Target, rubrerythrin: MFNDQLRQAILNEYHDYHFYRSMYKLTDDPYWQGFIEHIYEDEKSHYEMFQQLYYMLTGTFVQNFPEPTLCTDMKECLKNAIRDELEAAELYKEMLLQIPIQQAYAPLFVAMHDETEHAIRLTTLLHLL

Starting antibody Fv, numbered sequentially along each chain: VH: QVQLQESGPGLVKPSETLSLTCTVSGFSLSNYKLHWVRQAPGKGLEWLGVINQFLITYYNTPFTSRLTISVDTSKNQFSLKLSSVTAADTAVYYCAREERSGKIHWGQGTLVTVSS VL: EIVLTQSPDFQSVTPKEKVTITCRASQSEDDLVHWYQQKPDQSPKLLIKHDKTLLSGIPSRFSGSGSGTDFTLTINSLEAEDAATYYCQQNEFMSLTFGQGTKLEIK

Backbone model:
Amino acid sequence: MFNDQLRQAILNEYHDYHFYRSMYKLTDDPYWQGFIEHIYEDEKSHYEMFQQLYYMLTGTFVQNFPEPTLCTDMKECLKNAIRDELEAAELYKEMLLQIPIQQAYAPLFVAMHDETEHAIRLTTLLHLL
Amino acid sequence: QVQLQESGPGLVKPSETLSLTCTVSGFSLSNYKLHWVRQAPGKGLEWLGVINQFLITYYNTPFTSRLTISVDTSKNQFSLKLSSVTAADTAVYYCAREERSGKIHWGQGTLVTVSS
Amino acid sequence: EIVLTQSPDFQSVTPKEKVTITCRASQSEDDLVHWYQQKPDQSPKLLIKHDKTLLSGIPSRFSGSGSGTDFTLTINSLEAEDAATYYCQQNEFMSLTFGQGTKLEIK
Repeated sequence: MFNDQLRQAILNEYHDYHFYRSMYKLTDDPYWQGFIEHIYEDEKSHYEMFQQLYYMLTGTFVQNFPEPTLCTDMKECLKNAIRDELEAAELYKEMLLQIPIQQAYAPLFVAMHDETEHAIRLTTLLHLL
Repeated sequence: QVQLQESGPGLVKPSETLSLTCTVSGFSLSNYKLHWVRQAPGKGLEWLGVINQFLITYYNTPFTSRLTISVDTSKNQFSLKLSSVTAADTAVYYCAREERSGKIHWGQGTLVTVSS
Repeated sequence: EIVLTQSPDFQSVTPKEKVTITCRASQSEDDLVHWYQQKPDQSPKLLIKHDKTLLSGIPSRFSGSGSGTDFTLTINSLEAEDAATYYCQQNEFMSLTFGQGTKLEIK
């Protein structure tokens, strides 16, 4: 249960890292670039933390990632991303309440808080369109 | 002001362990990814490995059996140990800090020569 | 693993001419590259971040672009001080990748 949710979180963080990097490439505005860069660097950090946690629990790393869906239309990307970030925050909260070891607390708390922050950043960008 | 300075012996004998230290100032080691990169004379830049803010290390594949990167936060230092060196390990060794943006702040580099 | 391949390896250039250096990533359509200048006996110096963002204090004759897996550094009017080796670099999670370098010399 927890390990399957963690595996899915790793797959999602991998996807989102590439997705937000592609969103970064759609704009030349430094303000937008700064916001989007912050998000994909957080996704990279979440991926790294979750892989280490997964290794601690299972003895292996998650492998074999699907091709990521890349952003091609900024407005649609922002709308979908806001929803997905809020859903990720809720998932990480549920996982945090069911951690099997204390070492899982900090990664999930950080990721949960970061996903909520990302929704705020993305909402700000959507407002500026 | 961010500064990184490599230090260590300039000459190491074959089969021994190359040991370098990077002393940093102007930032906290625990907040950044810290890299070692080297450059053999007349050659390009070769990434060796990294230690991140969670103390997780990742080494470039050719070096996984010989390389150790570690941090001493109390001294604001991080270190490289490369075992079983040969003449092919003769290079300028750089320590570097990766910014959140992925940009690299470089040290000045130190030449290490592997020779009998 | 991503490989960055630069072209050309070497170029001899007349002052005031336009110079173009290319970098190609082996995969990842969302890659962003940084461009570094390295003069003899010096550490690399960052010129351009994220394909095209020029760092403060870097002359405006330097510019960059990127599309998909193809990236370009341009020097629009070469100065004698621009003689150096140039590297593209990218990050993929925890790893770094450098291109093999392009050496520019002044005729």

All structures and binding effects were computed rather than measured.

Step 1 combined heavy-chain R100Y with light-chain D30S and E92I. The arginine had engaged target His38 and Asp42, and both acidic residues had paired with target Arg21. Predicted affinity fell, leaving the starting design as the incumbent. The tyrosine still reached His38 and Asp42, but all three positions lost their salt bridges, probably at a cost.

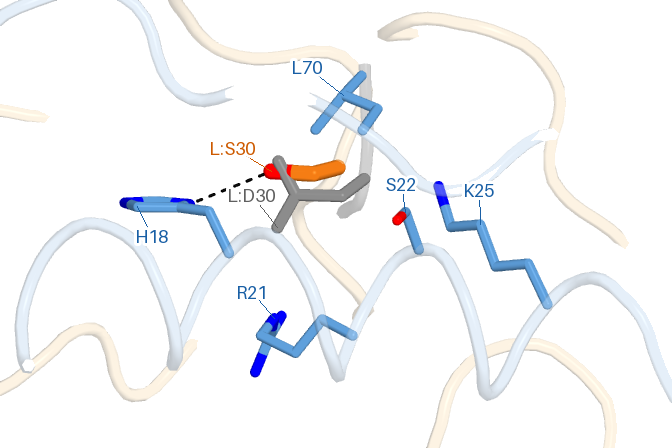
Light-chain D30S near target His18 and Arg21, with the old side chain gray, the new one orange and target residues blue. Each close-up shows one of several predicted models, with close polar atoms joined by dashes; only those that persist from model to model count as bonds in the text.

Step 2 introduced light-chain D30T, D31E and F93E. Both aspartates had paired with target Arg21, while the phenylalanine had lain against target Tyr14, Tyr17, Lys44 and Tyr47. By the model, the variant was far less likely to bind. No reliable pose emerged, so any penalty for placing a carboxylate among the tyrosines remained conjecture.

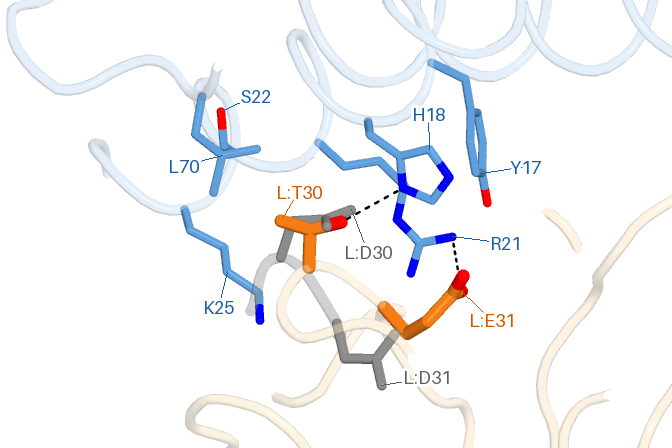
Light-chain D30T and D31E with target His18, Arg21 and Lys25.

Step 3 made heavy-chain K33R in CDR-H1, where the lysine had paired with target Glu48 close to target Lys44. Predicted affinity rose, and the mutation was kept. Arginine preserved the salt bridge and packed against Lys44 despite their like charges, suggesting that its broader head fitted the surface better.

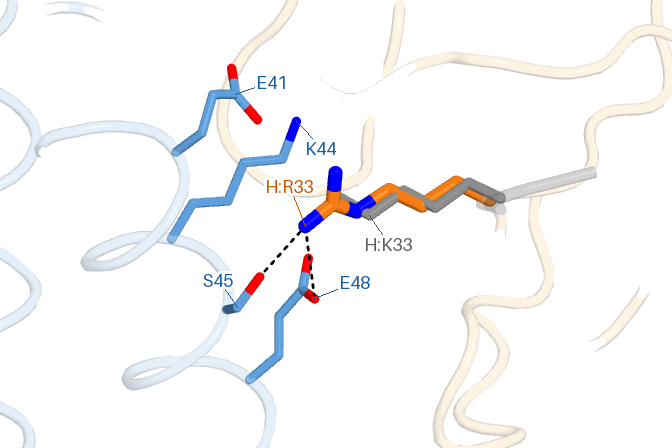
Heavy-chain K33R beside target Lys44 and Glu48.

Step 4 paired heavy-chain I56V, at a contact with target Gln52, with light-chain F93I, at the target's tyrosine cluster. The variant outperformed the incumbent in silico and replaced it. The new isoleucine held the cluster, while the valine added target Glu48 and Met49, and heavy-chain Phe54 gained target Ser45 and Val110. Broader CDR-H2 packing may have outweighed a lost salt bridge between heavy-chain Glu98 and target Lys44, though neither mutation was tested alone.

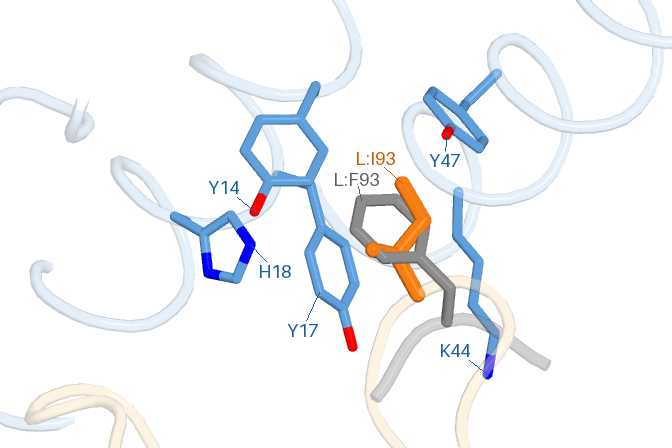
Light-chain F93I among target Tyr14, Tyr17, Lys44 and Tyr47.

Step 5 altered CDR-H3 with heavy-chain R100H and S101Y. The arginine had contacted target His38 and Asp42, and the serine had grazed target Glu37. This design was predicted to bind more weakly. The tyrosine rested on Glu37, but the shorter, mostly neutral histidine found no stable partner, pointing to the lost salt bridge as a likely cause.

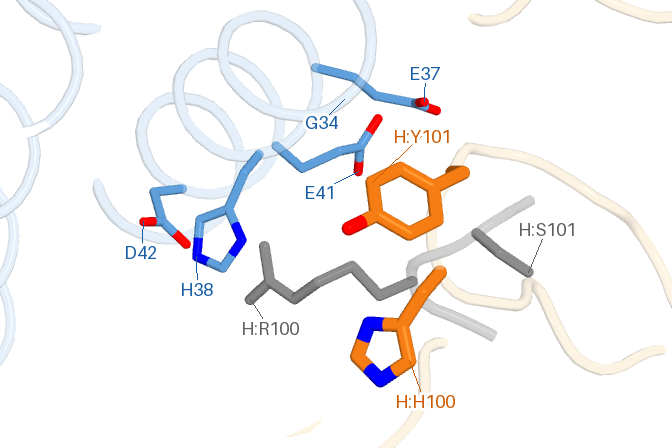
Heavy-chain R100H and S101Y near target Glu37, His38 and Asp42.

Step 6 tested light-chain I93L and M94D in CDR-L3. The isoleucine had occupied the tyrosine cluster, and the methionine had touched target Tyr47 and Glu48. The pair underperformed in silico. Leucine kept the same neighbours, whereas aspartate made no lasting contact, perhaps being too short. Some CDR-H2 packing also disappeared.

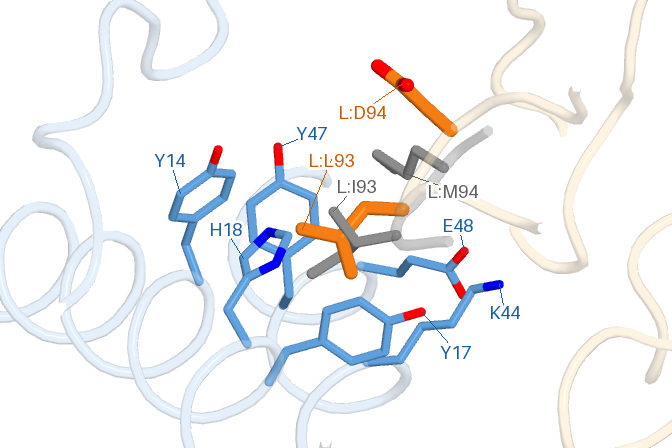
Light-chain I93L and M94D near target Tyr17, Tyr47 and Glu48.

Step 7 brought in heavy-chain N52R and Q53N, replacing residues hydrogen-bonded to target Glu48 and Ser45, respectively. Predicted affinity fell sharply. The arginine bonded to Ser45 and formed a salt bridge with Glu48, but the new asparagine was disengaged, and heavy-chain Phe54 and Val56 lost part of their packing. The added bulk may have displaced the loop.

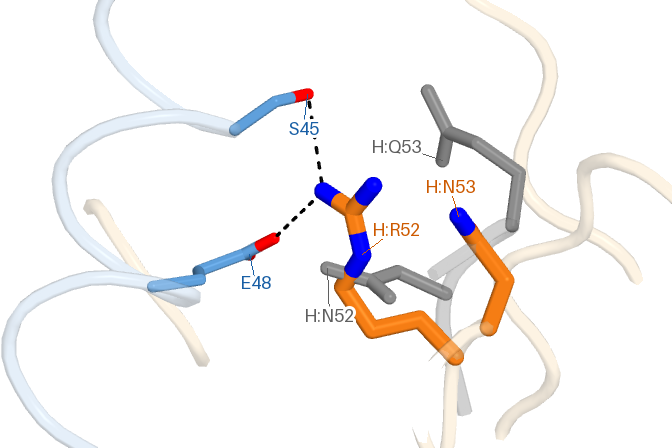
Heavy-chain N52R and Q53N with target Ser45 and Glu48.

Step 8 applied light-chain D30Y and E92H. The aspartate had engaged target His18, Arg21 and Ser22, and the glutamate target Tyr17 and His18. The model rated binding less likely. The tyrosine retained only His18, and the histidine brushed target Tyr17 and Lys44. Loss of the aspartate's polar network plausibly contributed, as in step 1.

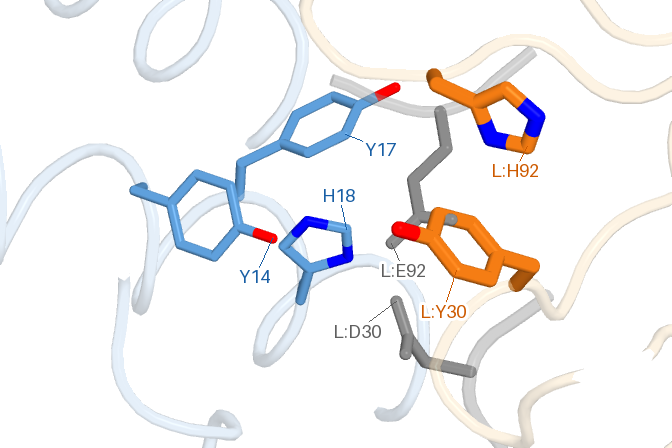
Light-chain D30Y and E92H near target Tyr17 and His18, with the old binder overlaid on the new pose.

Step 9 combined light-chain D31L and E92G. This aspartate had contacted target Arg21 and Lys25, while the glutamate had lain against target Tyr17 and His18. The variant was predicted to bind more tightly and became the incumbent. Leucine gave up the Arg21 salt bridge but kept a backbone hydrogen bond to Lys25, glycine made one to target Lys44, and light-chain Leu32 settled against Arg21. Removing a side chain may have let CDR-L3 approach more closely, although the two effects were not separated.

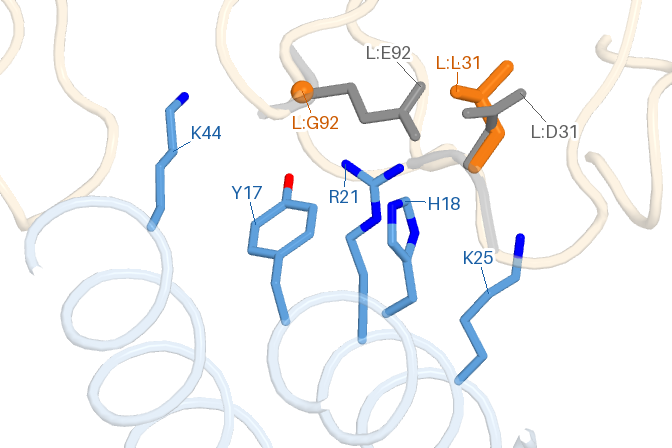
Light-chain E92G and D31L near target Arg21, Lys25 and Lys44.

Step 10 made heavy-chain F54Y, where the ring had covered target Ser45, Met49 and Val110. Predicted affinity was essentially unchanged, and the incumbent stayed. Tyrosine covered the same residues, its hydroxyl apparently adding little.

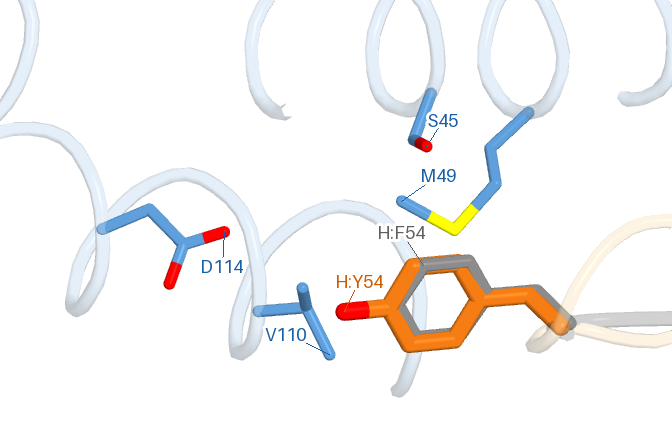
Heavy-chain F54Y against target Ser45, Met49 and Val110.

Step 11 repeated heavy-chain F54Y with L55G, removing a neighbouring leucine that had skimmed target Gln52. The variant performed about as well in silico and was not adopted. Ring packing persisted and glycine made no stable contact, suggesting that the leucine was dispensable.

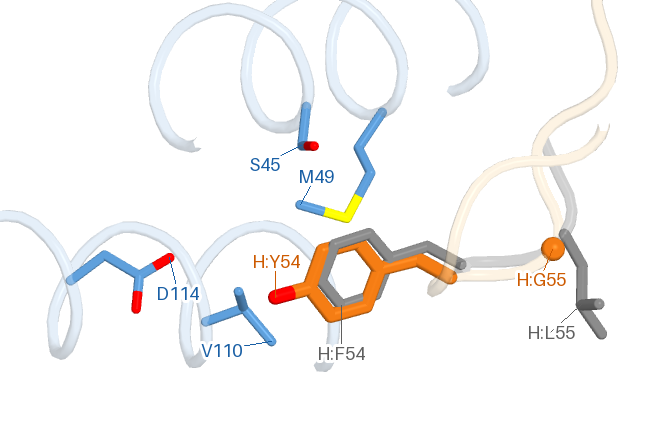
Heavy-chain F54Y and L55G near target Met49 and Val110.

Step 12 joined heavy-chain F54Y to light-chain E29G, where the glutamate had only grazed target Lys25. Predicted binding hardly moved, and neither mutation was kept. The ring's partners were unchanged and glycine brushed target Leu70, apparently exchanging one marginal contact for another.

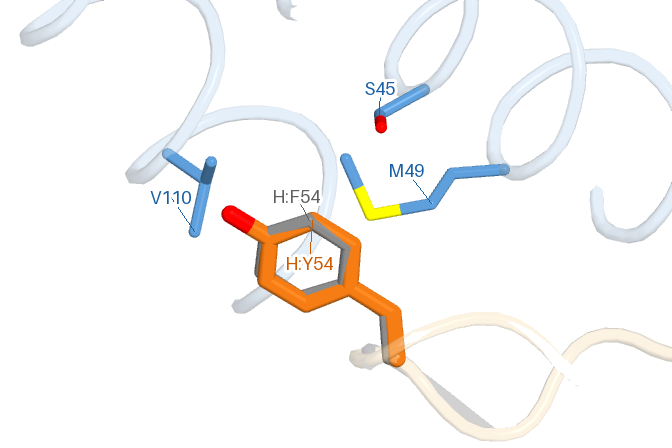
Heavy-chain F54Y with target Ser45, Met49 and Val110.

Step 13 introduced light-chain L31W, D51N and G92K. The leucine and glycine had made backbone hydrogen bonds to target Lys25 and Lys44, respectively, and the aspartate had paired with Lys25. The design underperformed the incumbent in silico. Tryptophan kept its backbone bond, but asparagine lost the salt bridge and the new lysine made only glancing contacts. The missing charge pair or crowding in CDR-L3 could have been responsible.

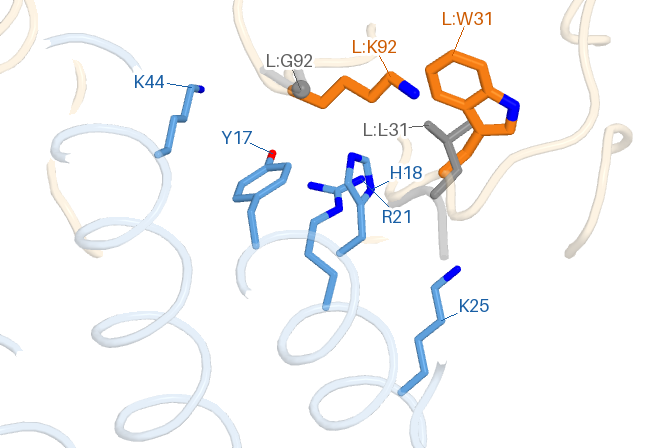
Light-chain G92K and L31W near target Arg21, Lys25 and Lys44.

Step 14 combined heavy-chain Y58I with light-chain E29G and M94E. The tyrosine had rested on target Glu48, the glutamate had grazed target Lys25, and the methionine had touched target Tyr47. Predicted affinity rose, and all three mutations were kept. Isoleucine still met Glu48, glycine brushed target Leu70, and the new glutamate both packed against and hydrogen-bonded to Tyr47. Heavy-chain Tyr32 also gained a hydrogen bond to target Glu41. Glutamate may have supplied the reach that aspartate lacked in step 6, but its contribution was not isolated.

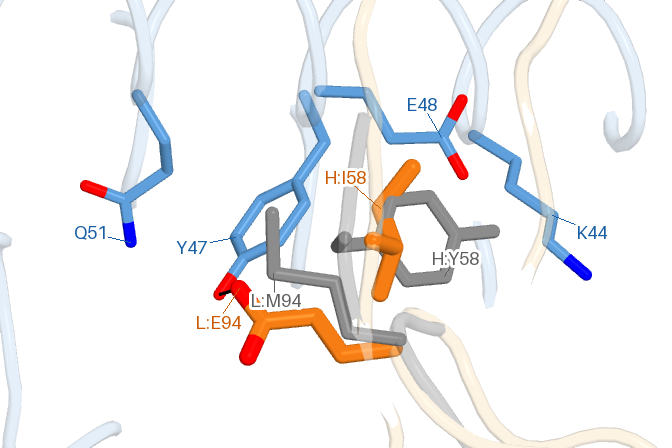
Light-chain M94E and heavy-chain Y58I near target Tyr47 and Glu48.

The best design carried heavy-chain K33R, I56V and Y58I with light-chain E29G, D31L, E92G, F93I and M94E, and was predicted to bind far more tightly than the starting Fv.

Final sequence: VH: QVQLQESGPGLVKPSETLSLTCTVSGFSLSNYRLHWVRQAPGKGLEWLGVINQFLVTIYNTPFTSRLTISVDTSKNQFSLKLSSVTAADTAVYYCAREERSGKIHWGQGTLVTVSS VL: EIVLTQSPDFQSVTPKEKVTITCRASQSGDLLVHWYQQKPDQSPKLLIKHDKTLLSGIPSRFSGSGSGTDFTLTINSLEAEDAATYYCQQNGIESLTFGQGTKLEIK

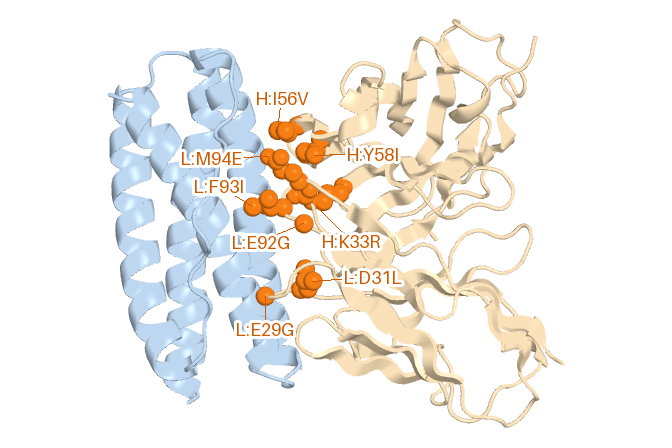
The final complex, with the target pale blue, the binder pale orange and mutated side chains as orange spheres.

On this largely helical surface, the predictions favored specific charge pairs: heavy-chain Arg33 and Arg100 with target Glu48 and Asp42, and light-chain Asp30 and Asp51 with target Arg21 and Lys25. They also favored an aromatic ring at heavy-chain position 54 and a compact valine at 56 around target Met49. In the light chain, the preferred combination was glycine at 92, a hydrophobic residue at 93 for the tyrosine cluster, and glutamate at 94 reaching target Tyr47. The changes to avoid, each seen only alongside other mutations, were replacing heavy-chain Arg100 or light-chain Asp30 or Asp51, enlarging heavy-chain Asn52 or light-chain Gly92, and placing a charge at light-chain position 93.